# Shaping a nanobody against an archaeal DUF5678 domain

The target was a DUF5678 domain-containing protein from a Methanosarcinales archaeon: MNDLEWFKEHLAQLREKYASKLVAILNGEIIAVGDDLEEVARIIERKKRAGEIKGTPYTGRVGDDIAAVHIPSVYV

The starting nanobody, numbered sequentially along its chain, was: QVQLQESGGGLVQAGGSLRLSCAASGTFLSLSRRGWYRQAPGKEREFVATIRRSGITKYADSVKGRFTISRDNAKNTVYLQMNSLKPEDTAVYYCAVLFPKTDDDDDAVDYWGQGTQVTVSS

Predicted structure:
């Protein structure tokens, strides 16, 4: 299951716990939660620098519809 | 809400083994990390181990190689296998649930169990 599919499968729980948040998913795990792109990007970059994660997370806004959110590298 | 119940504590001689269990019930457990912390008399509560739903583990240096955390997702239960126990492992052991947070706060615990006493005699 890719991370977008994981996000969709858990969306009901995410809406209840993380309403209106951005959540970043990597390998079926939430690795960052934030209110805006800058916050999520900062957490992702810290974890990459620390060697805690590798790869590109799926980041989505927890709302009524599925929305992919691009995290530009300039937000580091 | 989340409810946690530890079991498996007791008195054991140095060099011995114990297995702690922590059953959980409640909401959002599939989104959480689970962990074990301990508090010795006169000391602050300290981190022992965490496990992610994926099975990825993290341990305090003082227990690496001796303690193993595991989880059974179907039973919402986590375990701590403690081998080669030492008197300094004597403490109340608490299980914990940790949800992802906005501030990159890896150490913030959302729910604690009641604790189970582990006593290691020499």
């Amino acid at each position: 299951m890719n991370d977008l599919e994981w996000f969709k499968e858990h969306l009901a729980q995410l809406r209840e716990k993380y309403a209106s948040k951005l959540v970043a998913i990597l390998n079926g795990e939430i690795i960052a939660v934030g209110d805006d792109l800058e916050e999520v990007a900062r957490i992702i970059e810290r974890k990459k620098r620390a060697g805690e994660i590798k790869g590109t997370p799926y980041t989505g806004r927890v709302g009524d519809d599925i929305a992919a959110v691009h995290i530009p590298s300039v937000y580091v | 809400q989340v409810q946690l119940q530890e079991s498996g504590g007791g008195l054991v001689q140095a060099g011995g083994s114990l297995r702690l269990s922590c059953a959980a019930s409640g909401t959002f457990l599939s989104l959480s990390r689970r962990g074990w912390y301990r508090q010795a008399p006169g000391k602050e509560r300290e981190f022992v181990a965490t496990i992610r739903r994926s099975g990825i583990t993290k341990y305090a240096d003082s227990v690496k190689g001796r303690f193993t955390i595991s989880r059974d997702n179907a039973k919402n239960t986590v375990y701590l296998q403690m081998n080669s126990l030492k008197p300094e492992d004597t403490a109340v052991y608490y299980c914990a649930v940790l949800f992802p947070k906005t501030d990159d706060d890896d150490d913030a615990v959302d729910y604690w169990g009641q604790g189970t006493q582990v006593t290691v005699s020499s």

The binder's CDR1 lay against the target helix bearing Gln13 and Lys17, and CDR2 met target Glu29 on a strand. CDR3 reached past target Ile30 and Val33 to the helix bearing Ile43 and Arg46. All structures and binding effects here are computed estimates that experiments would have to confirm.

Each trial changed the parent, meaning the best design so far. Changed residues are always the binder's, and the partners they touch are the target's.

## The loop contacts around the site

Trial 1 made S54K/D104W. Ser54 had hydrogen-bonded to Glu29, while Asp104 had rested against Ile43 and formed a salt bridge with Arg46. The model said the pair weakened the interface. It found no reliable pose, so neither the lost polar contacts nor the added bulk could be singled out.

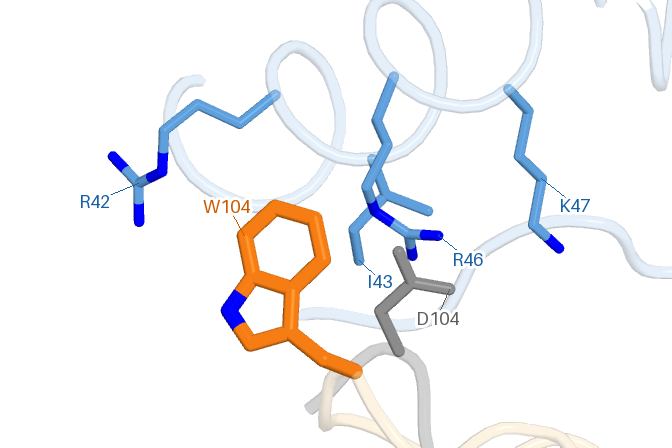
D104W is shown near target Ile43 and Arg46, with the old side chain gray, the new one orange and target residues blue. Dashes in these pictures mark polar contacts in a single prediction; the text follows the consensus of the predictions, so the two can differ.

Trial 2, S30L/T102V, replaced a serine hydrogen-bonded to Gln13 and a threonine touching Lys21 and Val33. Predicted affinity fell, and the pose became uncertain. Both changes removed a hydroxyl, which may have mattered at these partly polar spots.

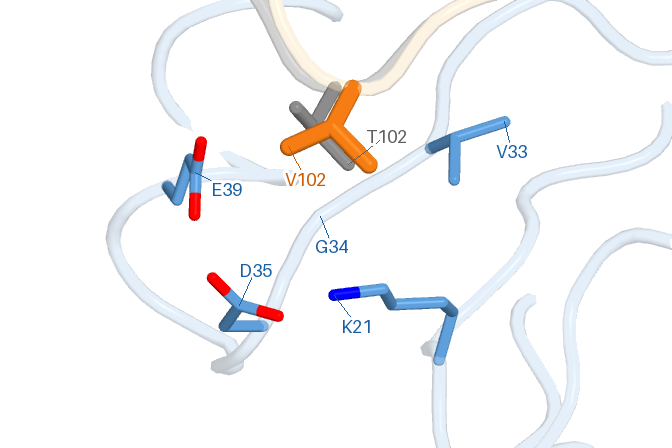
T102V is shown with target Lys21, Val33 and Glu39.

Trial 3, F99M/D104N, altered the ring lying against Lys17 and the aspartate paired with Arg46. The modelled interaction was weaker than the parent's, with no dependable pose. Losing the rigid ring, the charge or both could have been responsible.

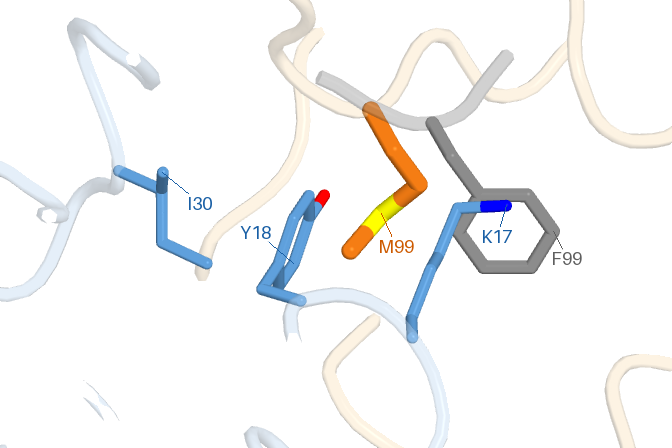
F99M is shown with target Lys17, Tyr18 and Ile30.

## CDR3 beside Val33 and Arg46

Trial 4 made R33L/D103G. Binder Arg33 had no steady partner, and Asp103 only grazed Glu39. The model said the interface strengthened, and this design became the parent. Gly103 formed a backbone-to-backbone hydrogen bond with target Val33, while Leu33 still had no steady contact. Binder Leu31 also gained His10, and Thr102 loosened from Lys21. Glycine plausibly let the loop approach the strand while removing an acid near Glu39, though its effect was not isolated.

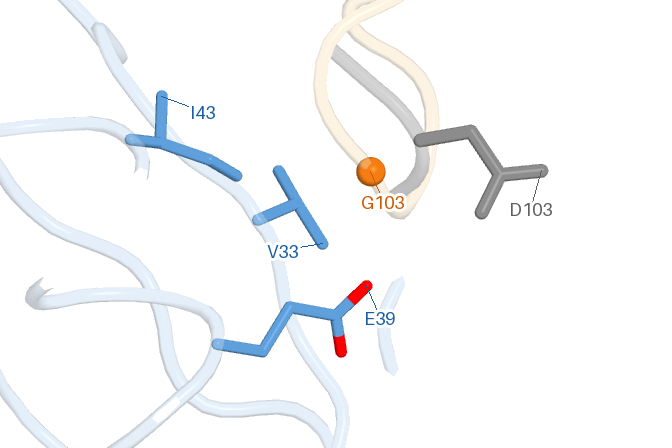
D103G is shown with target Val33, Glu39 and Ile43.

Trial 5 tested D104S alone, at the residue touching Ile43 and Arg46. Predicted affinity was about unchanged, so the parent stayed. Ser104 merely brushed Ile43, but binder Asp105 took over the bridge to Arg46. A neighbouring acid could apparently compensate.

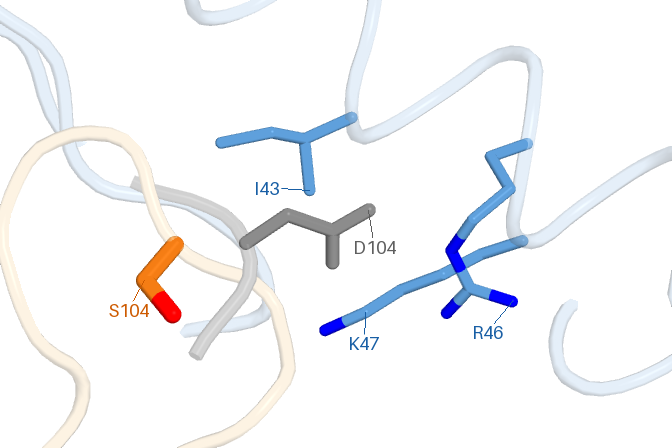
D104S is shown with target Ile43, Arg46 and Lys47.

Trial 6 combined F28M/L31T/R52Q/D104N. Phe28 had touched Gln13, Glu16 and Lys17, and Leu31 had nestled among residues including Trp6, Leu14 and Ile30. Arg52 and Asp104 had bridged to Glu29 and Arg46, respectively. The modelled interaction was far weaker than the parent's, and no trustworthy pose emerged. Giving up hydrophobic surface and two charge pairs together was probably too costly.

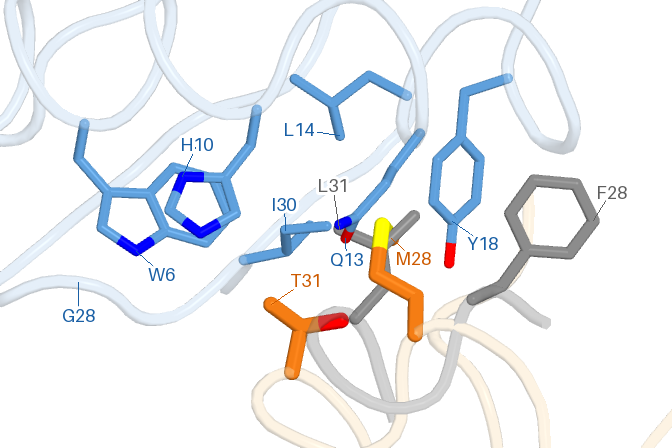
L31T and F28M are shown with target Trp6, Gln13, Leu14 and Ile30.

Trial 7, G103N/D104E, changed the glycine bonded to Val33 and the aspartate facing Arg46. The model said the interface weakened, and it could not place the binder with confidence. Glutamate kept the charge, making the new side chain at 103 a suspect.

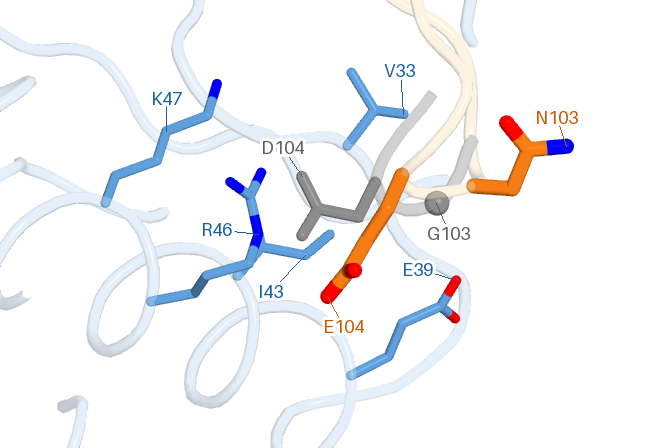
D104E and G103N are shown with target Val33, Ile43 and Arg46.

Trial 8, G103K/D104Y, revisited the same partners, Val33 and Arg46. Predicted affinity dropped sharply, without a settled pose. Two large side chains may have crowded the loop away from the strand.

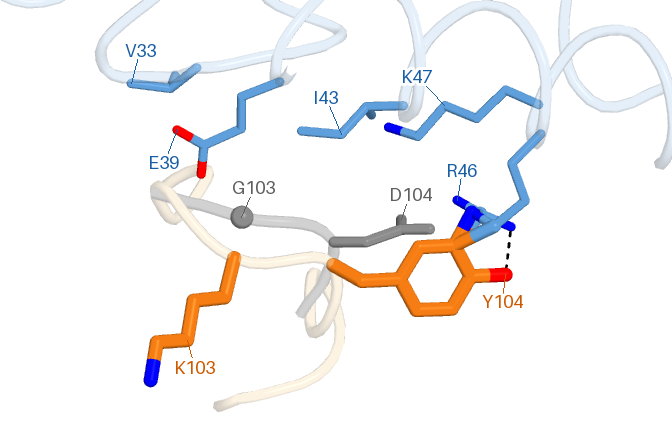
D104Y and G103K are shown with target Val33, Glu39 and Arg46.

Trial 9 made L33P/K101S/G103D/D104Y. Leu33 had no steady partner, Lys101 skimmed target Val33, and Gly103 and Asp104 held Val33 and Arg46. The modelled interaction was much weaker than the parent's, and its geometry was unresolved. Losing the glycine again fitted the pattern, although proline could also have distorted CDR1.

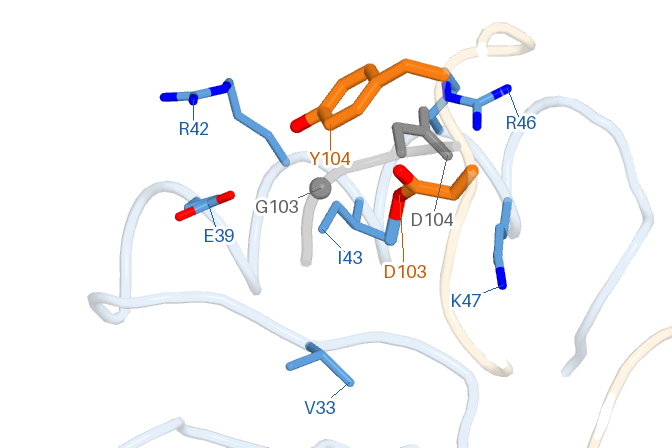
D104Y and G103D are shown with target Val33, Glu39 and Arg46.

Trial 10, S54G/D104E, replaced the serine bonded to Glu29 and the aspartate bridged to Arg46. The model said the interface held about level, and the parent was retained. Gly54 kept the backbone hydrogen bond, Glu104 lay against Ile43 and Arg46 without a salt bridge, and binder Arg52 gained a bond to Ile30's backbone. With glutamate tolerated here, G103N looked the likelier cause of trial 7's decline.

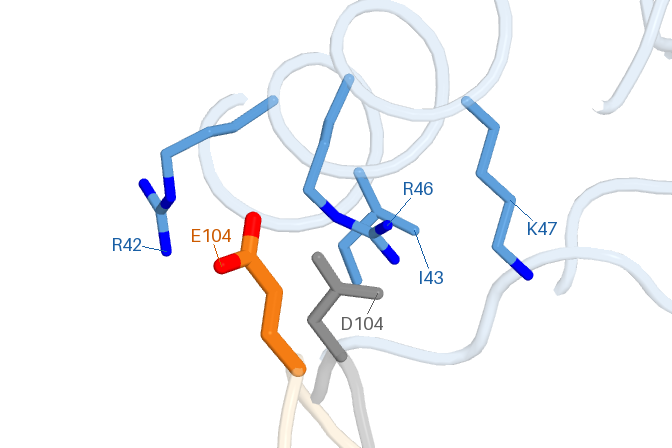
D104E is shown with target Ile43, Arg46 and Lys47.

Trial 11 combined F28I/T102P/D104S/D105G. Phe28 had lain along Gln13, Glu16 and Lys17, and Thr102 had lightly touched Val33 and its surroundings. Asp104 had engaged Ile43 and Arg46, while Asp105 had no steady partner. Predicted affinity improved greatly, making this the parent.

The pose shifted. Ile28 touched Gln13 and Lys17, Pro102 sat against Val33, and Ser104 and Gly105 made backbone hydrogen bonds with Arg46 and Lys47, respectively. Binder Thr27 bonded to Gln13 and Leu31 paired backbones with Ile30, while Ser54 lost its bonds to Glu29. A reshaped, less acidic CDR3 may have seated better, but no single change could be credited.

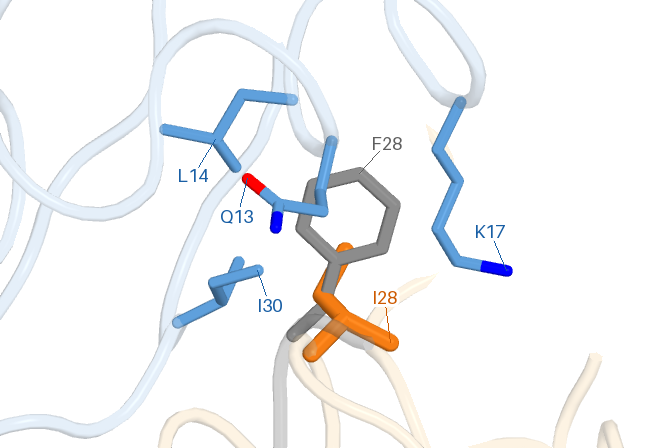
F28I is shown with target Gln13 and Lys17, the old binder laid onto the new pose.

## CDR2 between Glu29 and Glu52

Trial 12 tested R52F. Binder Arg52 now bridged to target Glu29 and Glu52, hydrogen-bonded to the latter's backbone and touched Ile53. With phenylalanine, the modelled interaction was far weaker than the parent's. The ring still touched both glutamates but made no polar bonds, and a new bridge from binder Lys58 to Glu52 did not make up the loss. This acidic patch appeared to need a positive hydrogen-bond donor between its carboxylates.

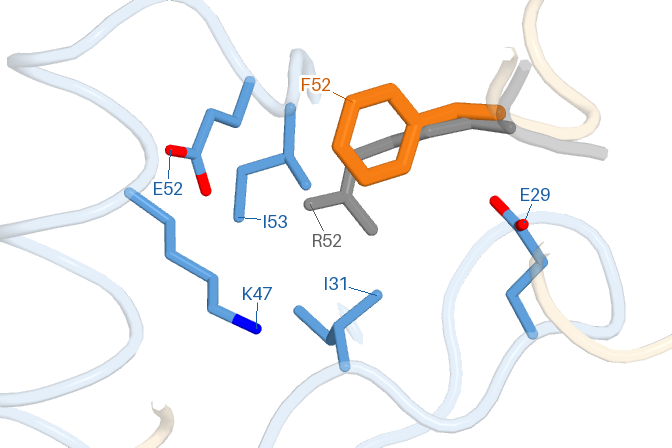
R52F is shown with target Glu29, Glu52 and Ile53.

Trial 13, S54Y, enlarged a residue resting against Asn27. The model said this weakened the interface. Tyr54 additionally reached Glu29, Ile53 and the backbone of Glu52, but binder Arg52 lost its packing against target Glu52 and Ile53. The ring probably competed with a more valuable neighbour.

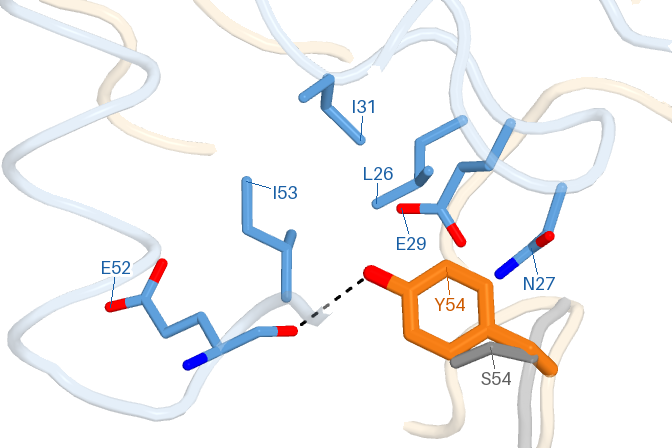
S54Y is shown with target Asn27, Glu29, Glu52 and Ile53.

## CDR1 near Trp6, His10 and Gln13

Trial 14 made S30Q, where serine had touched Trp6 and hydrogen-bonded to His10. Predicted affinity improved, and the change was carried forward. Yet Gln30 only brushed Trp6, His10 and Gly28, and binder Leu31 lost its contact with Gly28. These contacts did not explain the gain.

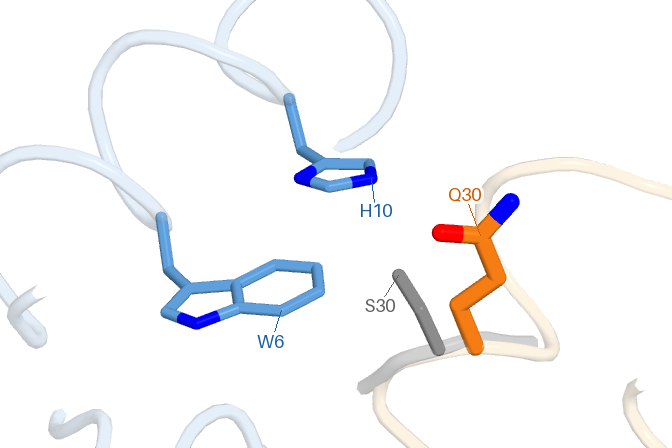
S30Q is shown with target Trp6 and His10.

Trial 15 combined T27M/I28E/L33K/D106Q. Thr27 had hydrogen-bonded to Gln13, Ile28 had leaned on it, Leu33 had grazed Glu29, and Asp106 had bridged to Arg46. The modelled interaction was far weaker than the parent's. Met27 and Gln106 had no steady partners, Glu28 and Lys33 made only faint contact, and the backbone bonds to Arg46 and Lys47 vanished. Loosening both ends of the interface likely explained the decline.

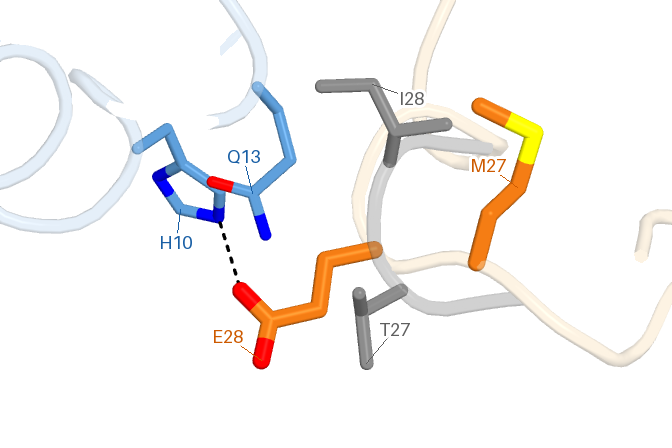
I28E and T27M are shown with target His10 and Gln13, the old binder laid onto the new pose.

Trial 16 made L31H/S32D/R53L/D106N. Leu31 had touched His10 and paired backbones with Ile30, while Ser32 had skimmed Glu29. Arg53 had lain against Trp6 and Gly28 and bonded to Asn27 and Glu29, and Asp106 had bridged to Arg46. The model said the interface weakened greatly. All four replacements made only glancing contact. Several anchors were lost together, and Asp32 may also have been repelled by Glu29.

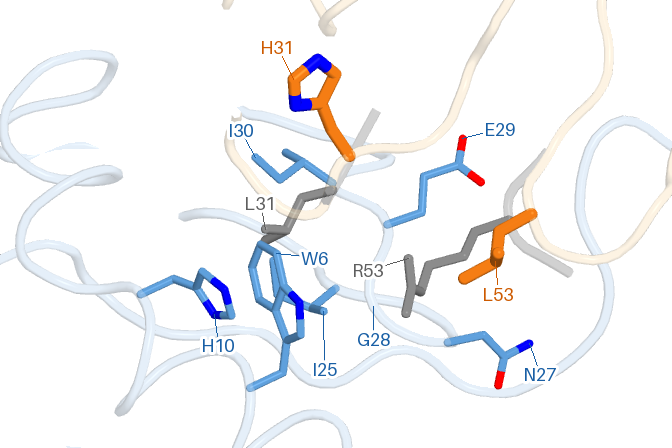
L31H and R53L are shown with target Trp6, Asn27, Glu29 and Ile30.

## The whole interface

The best design came from trial 14 and carried F28I/S30Q/R33L/T102P/D103G/D104S/D105G. It had a confidently modelled interface and was predicted to bind far better than the starting nanobody.

Its sequence was: QVQLQESGGGLVQAGGSLRLSCAASGTILQLSLRGWYRQAPGKEREFVATIRRSGITKYADSVKGRFTISRDNAKNTVYLQMNSLKPEDTAVYYCAVLFPKPGSGDDAVDYWGQGTQVTVSS

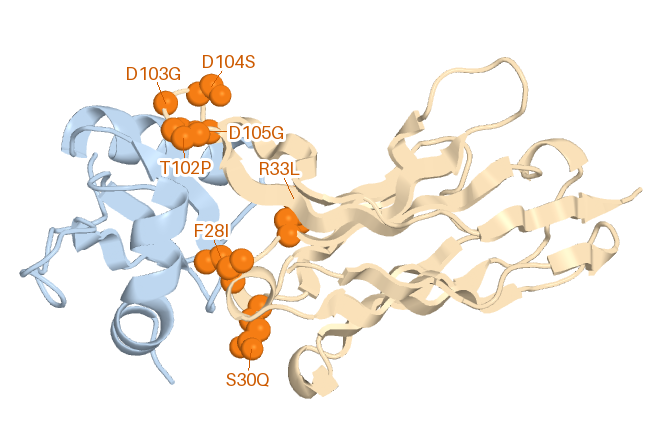
The final complex is shown with the target pale blue, the binder pale orange and side chains that differ from the start as orange spheres.

The clearest predicted preference was for arginine at binder position 52, between target Glu29 and Glu52, with a small neighbour at 54. A single change also favored glutamine over serine at 30, for unclear reasons.

On evidence from combined changes and modelled contacts, the predictions favored backbone hydrogen bonds from binder Leu31 and Gly103 to target Ile30 and Val33. They favored hydrophobic binder residues at 28, 31, 99, 100 and 102, Thr27 beside target Gln13, and Arg53 against target Trp6. Small residues at 103 to 105 suited the approach to the Arg46 helix. Binder Asp106, Asp107 and Asp110 paired with target Arg46, Lys47 and Lys17, respectively.

The predictions argued against aromatic rings at 52 or 54, against replacing Gly103 or adding bulk at 104, and against removing several anchoring side chains at once.